The starting design is a 112-residue nanobody directed at a DUF2218 domain-containing protein from Alphaproteobacteria. All structures and changes in binding described here come from computation, not from measurement.

Target sequence: MPASVARVAMEQPRRYLGQLCRHFAHRLPVTLAETSGSIAFPAGTCALAAEGDVLALRIEAADPAALPGLEDVVARHLLRFAFRDPPEVSWAREAG

Starting nanobody sequence: EVQLVESGGGLVQAGGSLRLSCVASGIDTDIDNLAWYRQPPGNERDWVATISRTRINYADSVKGRFTVSRDNAKNTLYLQMNSLEPEDTATYYCWDYDRLIWGQGTLVTVSS

The predicted pose of the binder on its target:
């Protein structure tokens, strides 16, 4: 499966993981656990994991051309929530 | 309250062209992350194209035939569809990734 990953260094990755998942749960299928979660977008899925001081993000889509839009959506929401200390988000593609 | 309204669908012969519009109302900021999806009769909704601030991406099945554009002054997303094939027959939906809303859809029927 084509995938895009980001390892986001930030304080409180659990907090923002929860905030992202709860935000999208209004309209999308979401799973949420203490240190992990997933969001099912129409074009793909985003898996989230809080690992120490890192929020690990993994977006998968059957069509790799859908990855940039999903990257932009996830990053944009994270940056809005972390507005006081916005992290850097850099995406790297994995061969599917 | 934000609403997306698609228009421009209709019946067209294979090889023809149509231009779809998706008008966003109730917007207090720019429309940044929008997408076109389509649902063929009896099938699931498939991704067609996405436009963000910096990038436009297309499904392989429509590359070279479909073009997305945006007019921020009118809060409108367009889908120009050329060289239409019967397999393009579907209800076309606009999707806003930021506000998590769908439009009502506009039907495109391509006859052979």
């Amino acid at each position: 499966m084509p995938a895009s990953v980001a390892r986001v260094a930030m304080e409180q990755p659990r907090r923002y993981l929860g905030q992202l998942c709860r935000h999208f749960a209004h309209r999308l299928p979401v799973t949420l656990a203490e240190t992990s979660g997933s969001i099912a977008f129409p074009a793909g899925t985003c898996a989230l994991a809080a690992e120490g001081d890192v929020l690990a993000l993994r977006i998968e889509a059957a069509d790799p051309a859908a990855l940039p839009g999903l990257e932009d959506v996830v990053a944009r929401h994270l940056l809005r929530f972390a507005f006081r200390d916005p992290p850097e988000v850099s995406w790297a593609r994995e061969a599917g | 309250e934000v609403q997306l309204v698609e228009s421009g669908g209709g019946l067209v012969q294979a090889g023809g062209s149509l231009r779809l519009s998706c008008v966003a109302s109730g917007i207090d900021t720019d429309i940044d992350n929008l997408a076109w999806y389509r649902q063929p009769p009896g099938n699931e909704r498939d991704w067609v194209a996405t436009i963000s601030r910096t990038r436009i991406n297309y499904a392989d099945s429509v590359k070279g035939r479909f073009t997305v554009s945006r007019d921020n002054a009118k809060n409108t997303l367009y889908l120009q569809m050329n060289s239409l094939e019967p397999e393009d027959t579907a209800t076309y939906y606009c999707w806003d990734y930021d506000r998590l809303i769908w439009g009502q859809g506009t039907l495109v029927t391509v006859s052979s």

Residues are numbered sequentially along each chain, not by an antibody scheme. The nanobody's CDR1 and CDR2 lie along a helical stretch of the target that includes P68, D72, V73 and R76. CDR3 touches the same stretch and reaches across to the target's F24 and R27, while framework residues Y37, W47 and W102 cover a patch that includes the target's loop residues P42 and A43. Each mutant is built on and compared with the reference, meaning the best design so far, which is initially this one.

The Y58K+Y97W mutant is predicted to bind less tightly than the reference. In CDR2, Y58 only grazes the target's A65, whereas Y97 in CDR3 packs against the target's F41, L70 and V73. The mutant has no reliable pose. A larger ring may crowd that site, but the two mutations cannot be judged separately.

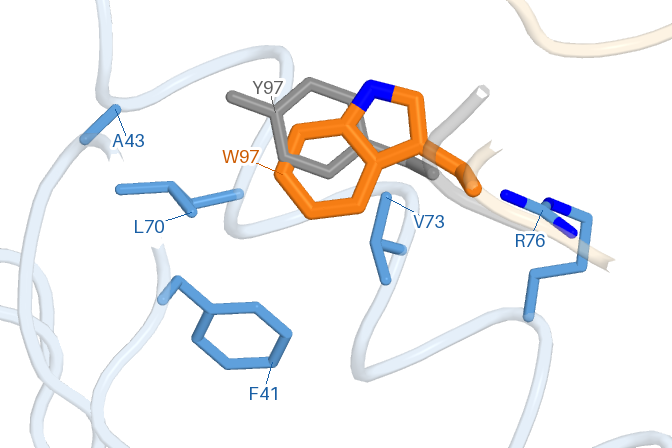
Y97W beside target residues F41, A43, L70, V73 and R76, with the old side chain gray, the new one orange and the target's residues blue. In every panel, a dashed line is a polar contact in that particular model; some don't hold up in repeat predictions, and the text doesn't count them.

L34M+R53E renders the binder neither more nor less potent in the prediction. Position 34 in CDR1 makes no lasting target contact with either side chain. In CDR2, R53 sits near the target's like-charged R76, and glutamate turns this into a salt bridge. The pairing looks attractive but brings no net gain, so the reference stays.

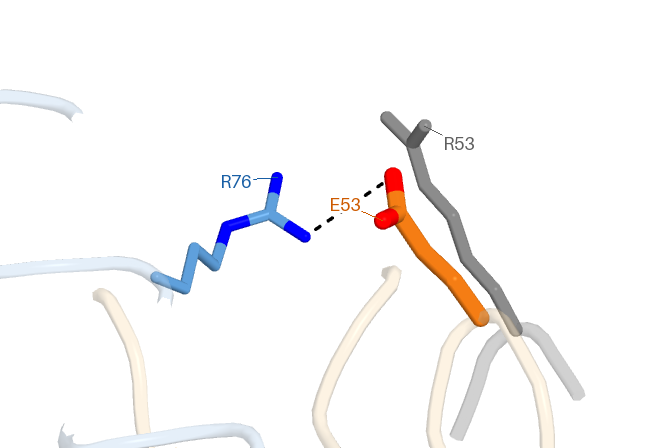
R53E and the target's R76.

The binder with T54S+L100N is expected to bind less avidly than the reference. T54 in CDR2 just brushes the target's D72. L100 in CDR3 packs against the target's F24 and R27 and forms a backbone hydrogen bond to R27. No dependable pose emerges for the mutant. Polar asparagine may be a poor partner for the phenylalanine ring, though T54S could also contribute.

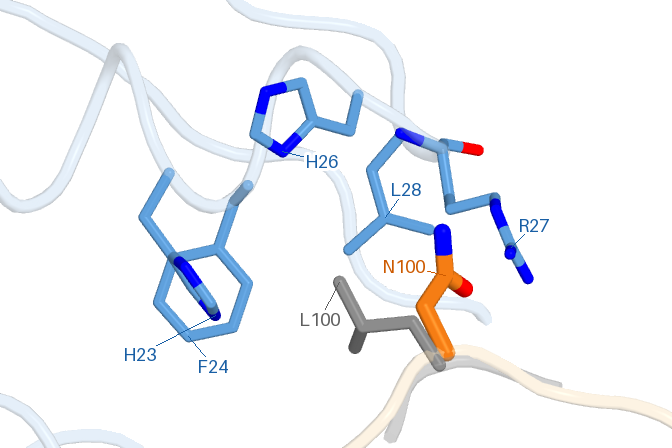
L100N laid onto the earlier design's pose, near target residues H23, F24, H26, R27 and L28.

The S52F+T54D mutant binds less tightly in the model. S52 in CDR2 rests against the target's D72 and hydrogen-bonds to it, and T54 lies at the edge of that aspartate. The mutant's placement is uncertain, but either mutation could plausibly hurt: phenylalanine replaces a hydroxyl with bulk, and D54 brings negative charge toward an acid.

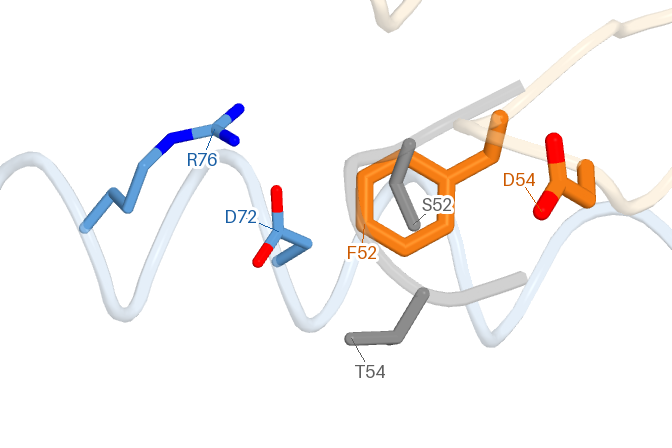
S52F and T54D with the target's D72 and R76.

Y97S renders the binder far more potent by prediction, and this mutant becomes the reference. Where tyrosine packed against the target's F41, L70 and V73, serine only skims V73 and H77. The binder's D32, N33 and S52 also lose packing on the target's R76, V73 and D72, respectively. These losses do not explain a gain. One inference is that the ring was too large for its site, so that its contacts came with strain.

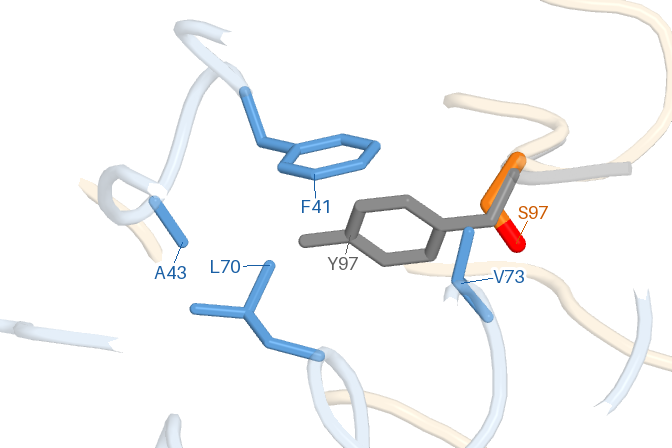
Y97S among target residues F41, A43, L70 and V73.

The binder with R55W+Y58E is expected to bind less avidly than this new reference. R55 in CDR2 packs on the target's P68, hydrogen-bonds to its backbone and forms salt bridges with E71 and D72, despite the target's R93 nearby. Tryptophan offers only packing, against P68, G69 and D72. E58, like the tyrosine before it, hardly reaches the target's A65. The lost polar contacts may matter, but neither mutation is isolated.

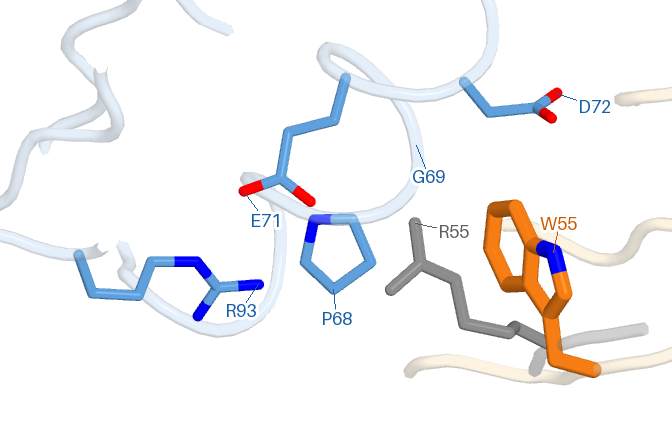
R55W with target residues P68, G69, E71, D72 and R93.

The R55E+W95M mutant is predicted to bind about as tightly as the reference and is not kept. E55 gives up the arginine's interactions and merely grazes the target's P68. In CDR3, M95 retains the tryptophan's packing on the target's P42 but not on L28, and the binder's Y37 loses its hydrogen bond to the backbone of the target's A43. Meanwhile, the binder's D32 packs on R76, and its N33 hydrogen-bonds to D72 and the G69 backbone. These gains may offset the losses.

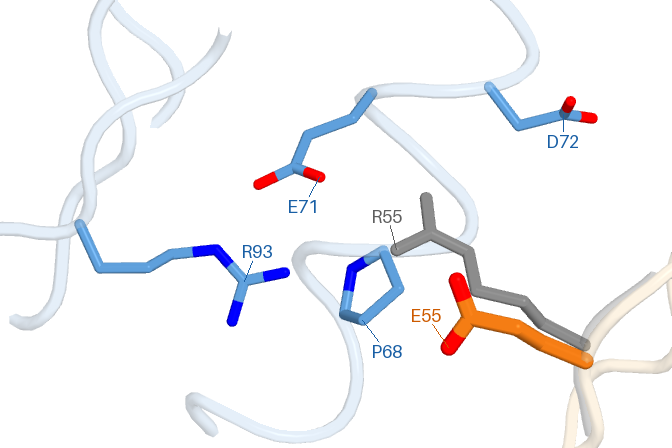
R55E with target residues P68, E71, D72 and R93.

Y58R+L100Y renders the binder far less potent in the prediction. The mutations replace a marginal contact with the target's A65 and the leucine that lies against its F24 and R27. The mutant cannot be placed with confidence. Tyrosine may fit the leucine's site badly, although Y58R could share the responsibility.

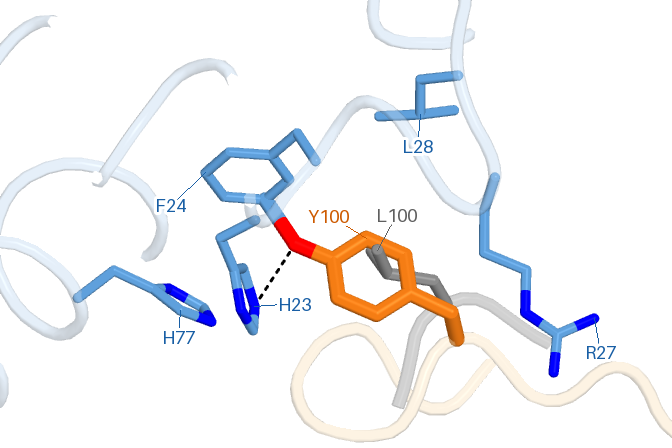
L100Y near target residues H23, F24, R27, L28 and H77.

The binder with R53I is expected to bind as avidly as the reference. In this background, neither arginine nor isoleucine holds a persistent contact with the target, which suggests that position 53 contributes little. The reference is unchanged.

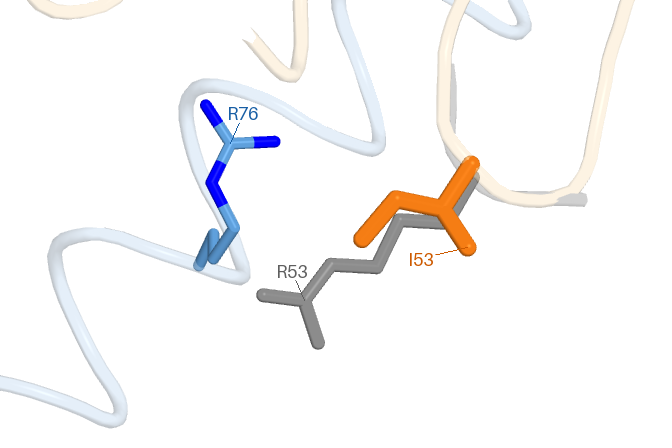
R53I and the target's R76.

The N33L+L34M mutant is computed to bind more tightly, and both mutations are carried forward. In CDR1, N33 packed on the target's R76, while leucine spreads across D72, V73 and R76. It plausibly suits the valine and the nonpolar stems of the charged side chains. The binder's T50 gains packing on G69 and its D98 on R76, while L100 loses its backbone hydrogen bond to R27. M34 stays clear of the target, making L33 the likelier contributor, though it is not tested alone.

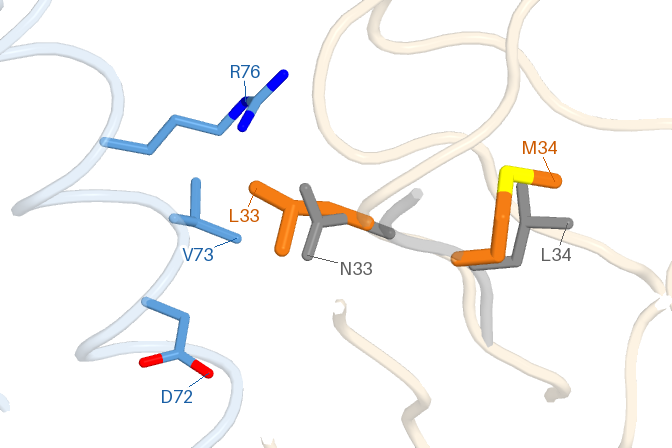
N33L and L34M with target residues D72, V73 and R76.

L100T renders the binder far less potent in the model. Threonine still packs on the target's F24 and R27 and even restores the backbone hydrogen bond to R27. Elsewhere, the binder's D60 approaches the target's like-charged D63, while R53 moves away from R76. The contacts hardly account for so large a drop. The shorter, more polar side chain probably covers this patch less well than leucine.

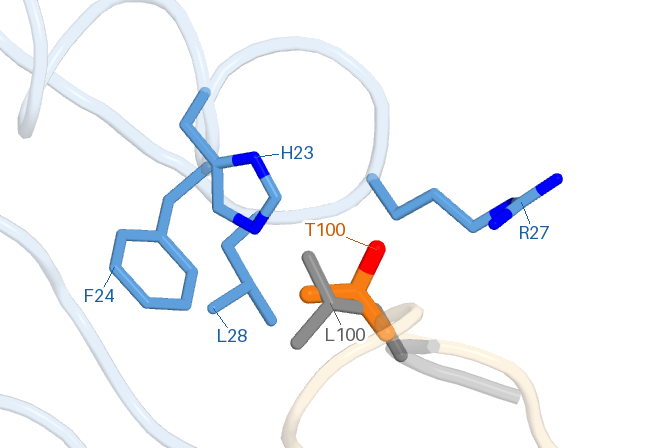
L100T near target residues H23, F24, R27 and L28.

The binder with T29S is expected to bind as avidly as the reference, which stays in place. This CDR1 position has no regular contact with the target before or after. The binder's T50 loses its packing on the target's G69, at no apparent cost.

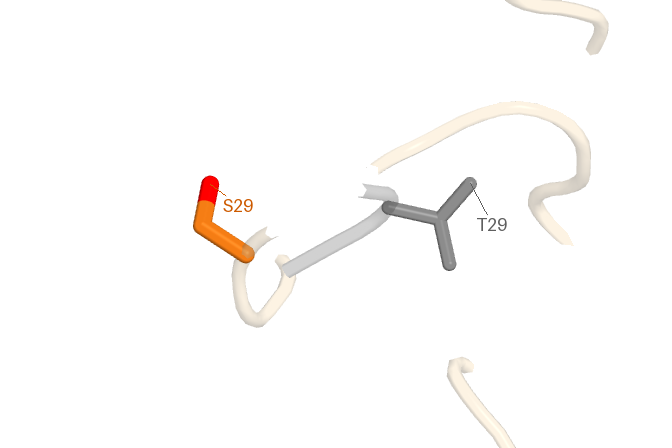
T29S, with the old binder laid onto the new pose and no target residue close enough to be drawn.

The D32N+S52N mutant is predicted to bind less tightly. D32 in CDR1 packs on the target's R76 and forms a salt bridge with it, whereas neutral N32 loses touch with the target. N52 keeps the serine's hydrogen bond to the target's D72 but not its packing. The binder also loses L33 packing on R76, T50 packing on G69 and the R55 hydrogen bond to the P68 backbone. The missing charge is a plausible cause, but S52N may play a part.

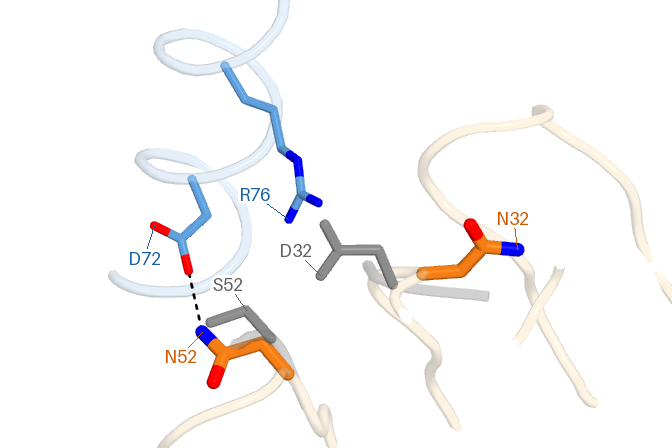
S52N and D32N with the target's D72 and R76.

D28N+T54I renders the binder more potent by prediction, and the pair joins the reference. T54 scarcely reached the target's D72, but the larger isoleucine packs against it. Position 28 in CDR1 stays off the target with either side chain, yet the binder's nearby D30 gains a salt bridge with the target's R76. Better packing, an adjustment of CDR1 or both could explain the improvement.

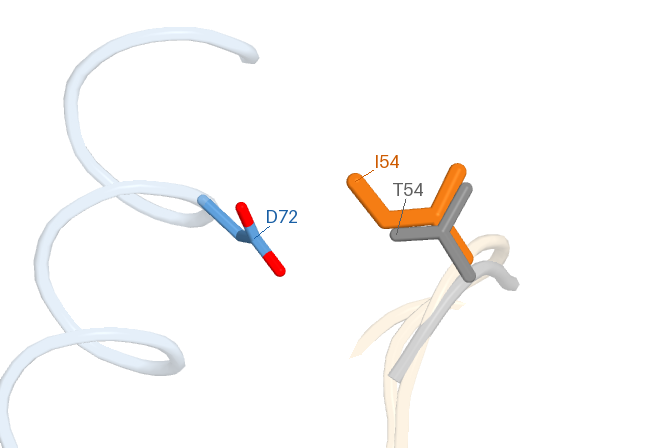
T54I and the target's D72.

The binder with L100T, now made on this updated reference, is expected to bind far less avidly. Leucine packs against the target's F24 and R27, and with threonine no trustworthy pose is found. The same single mutation is costly in two backgrounds, which argues that the leucine side chain itself matters.

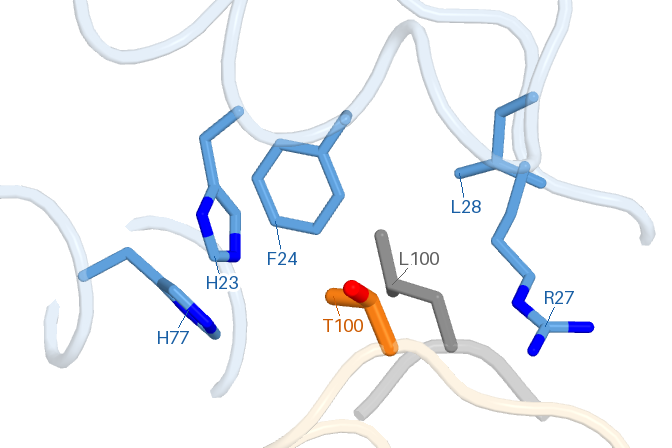
L100T near target residues H23, F24, R27, L28 and H77.

The R55K mutant binds less tightly in the model. Lysine keeps the positive charge but only brushes the target's P68, losing the backbone hydrogen bond and the salt bridges with E71 and D72. The binder's D30 salt bridge to R76, T50 packing on G69 and S52 hydrogen bond to D72 also disappear. Arginine's reach and broad guanidinium group seem to do more than charge alone, although the R55E+W95M result suggests that other contacts can compensate for them.

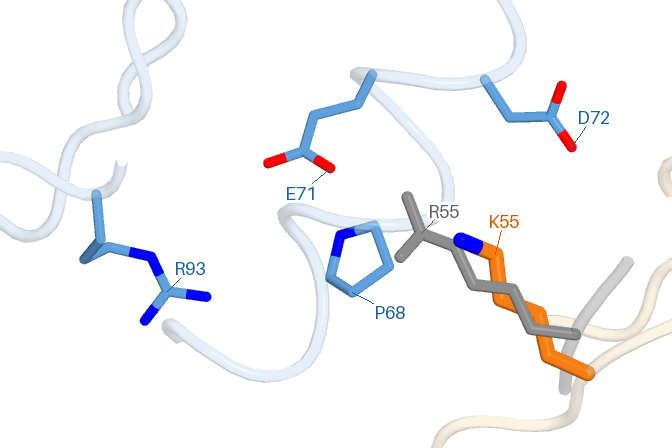
R55K with target residues P68, E71, D72 and R93.

T29A+R53I leaves the binder's predicted potency about the same and is not retained. Position 29 remains away from the target. Isoleucine removes the like-charge encounter between R53 and the target's R76, which it only grazes. The binder also loses the D30 salt bridge with R76 and L33 packing on D72. Once again, removing an apparent repulsion brings no net benefit.

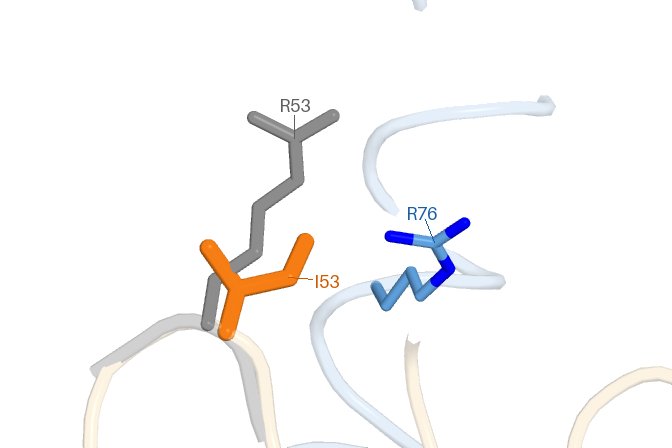
R53I beside the target's R76.

The binder with S97Y is expected to bind far less avidly. Serine here packs on the target's V73, and the restored tyrosine again adds F41 and L70. The binder's L100 regains its backbone hydrogen bond to R27, but D30 loses its salt bridge with R76, L33 its packing on D72 and D98 its packing on R76. This reversal supports the inference that a large ring at position 97 keeps the rest of the interface from seating well.

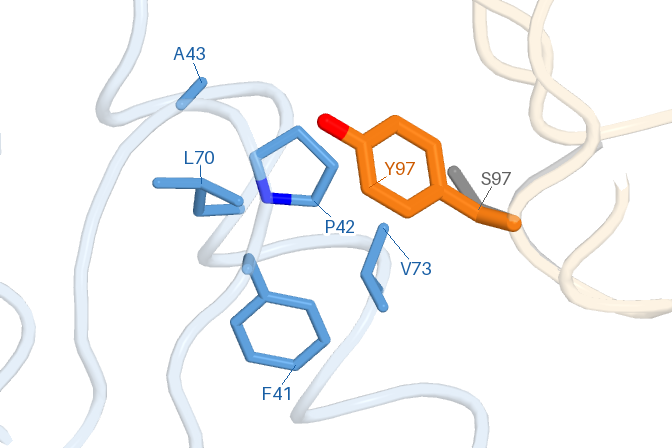
S97Y among target residues F41, P42, A43, L70 and V73.

The S52Y mutant is predicted to bind far less tightly. Tyrosine packs on the target's D72 and R76 but gives up the serine's hydrogen bond to D72. The binder's D30 salt bridge and T50 packing are lost too, while R53 leaves the vicinity of R76 and L100 recovers its backbone bond to R27. Together with the phenylalanine and asparagine mutants, this suggests that the site suits a small hydroxyl side chain.

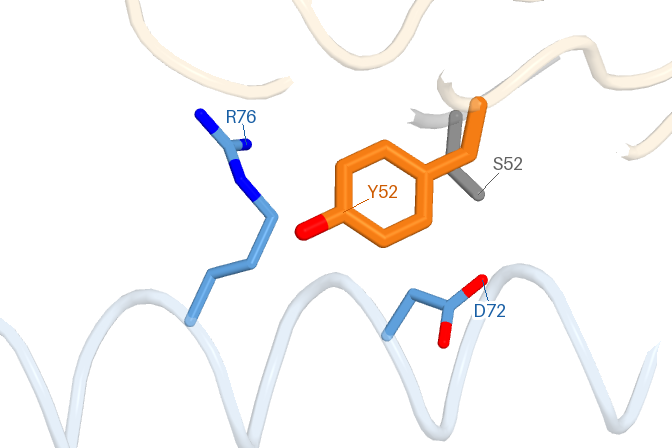
S52Y with the target's D72 and R76.

The best design overall carries D28N+N33L+L34M+T54I+Y97S. It is predicted to bind far more tightly than the starting nanobody, and its interface is modelled with confidence.

Final nanobody sequence: EVQLVESGGGLVQAGGSLRLSCVASGINTDIDLMAWYRQPPGNERDWVATISRIRINYADSVKGRFTVSRDNAKNTLYLQMNSLEPEDTATYYCWDSDRLIWGQGTLVTVSS

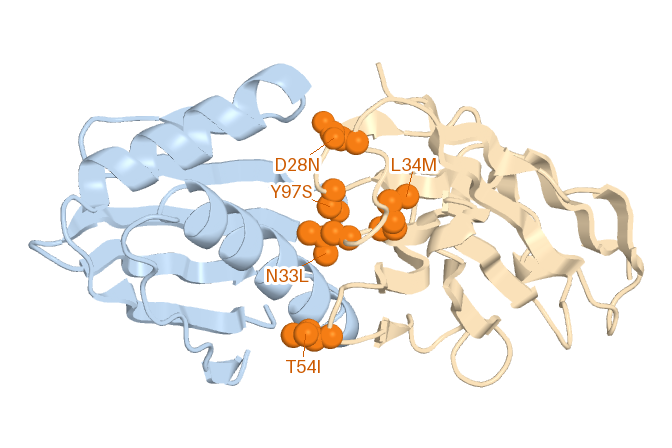
The whole final complex, with the target pale blue, the binder pale orange and the side chains that differ from the start as orange spheres.

Against this target, the predictions most clearly favor a small residue, serine, at binder position 97 beside the target's V73, and leucine at position 100 against its F24 and R27. Around the target's D72, they favor serine at 52 for a hydrogen bond and arginine at 55, which also reaches E71 and P68. Aliphatic side chains at 33 and 54 appear to add useful packing there, though each comes with a second mutation. The target's R76 is met by the binder's acidic D30, D32 and D98, the last also pairing with R80. The binder's Y37, W47, W95 and W102 supply aromatic cover around the target's P42 and A43, although their individual importance is untested.

The predictions argue against aromatic bulk at binder positions 52 and 97, threonine and probably other polar replacements at 100, and lysine as a stand-in for R55. Positions 29 and 53 tolerate the changes tried but offer no evident gain. Above all, the predictions favor side chains that fit their sites, since extra packing or a new salt bridge does not reliably make a better design.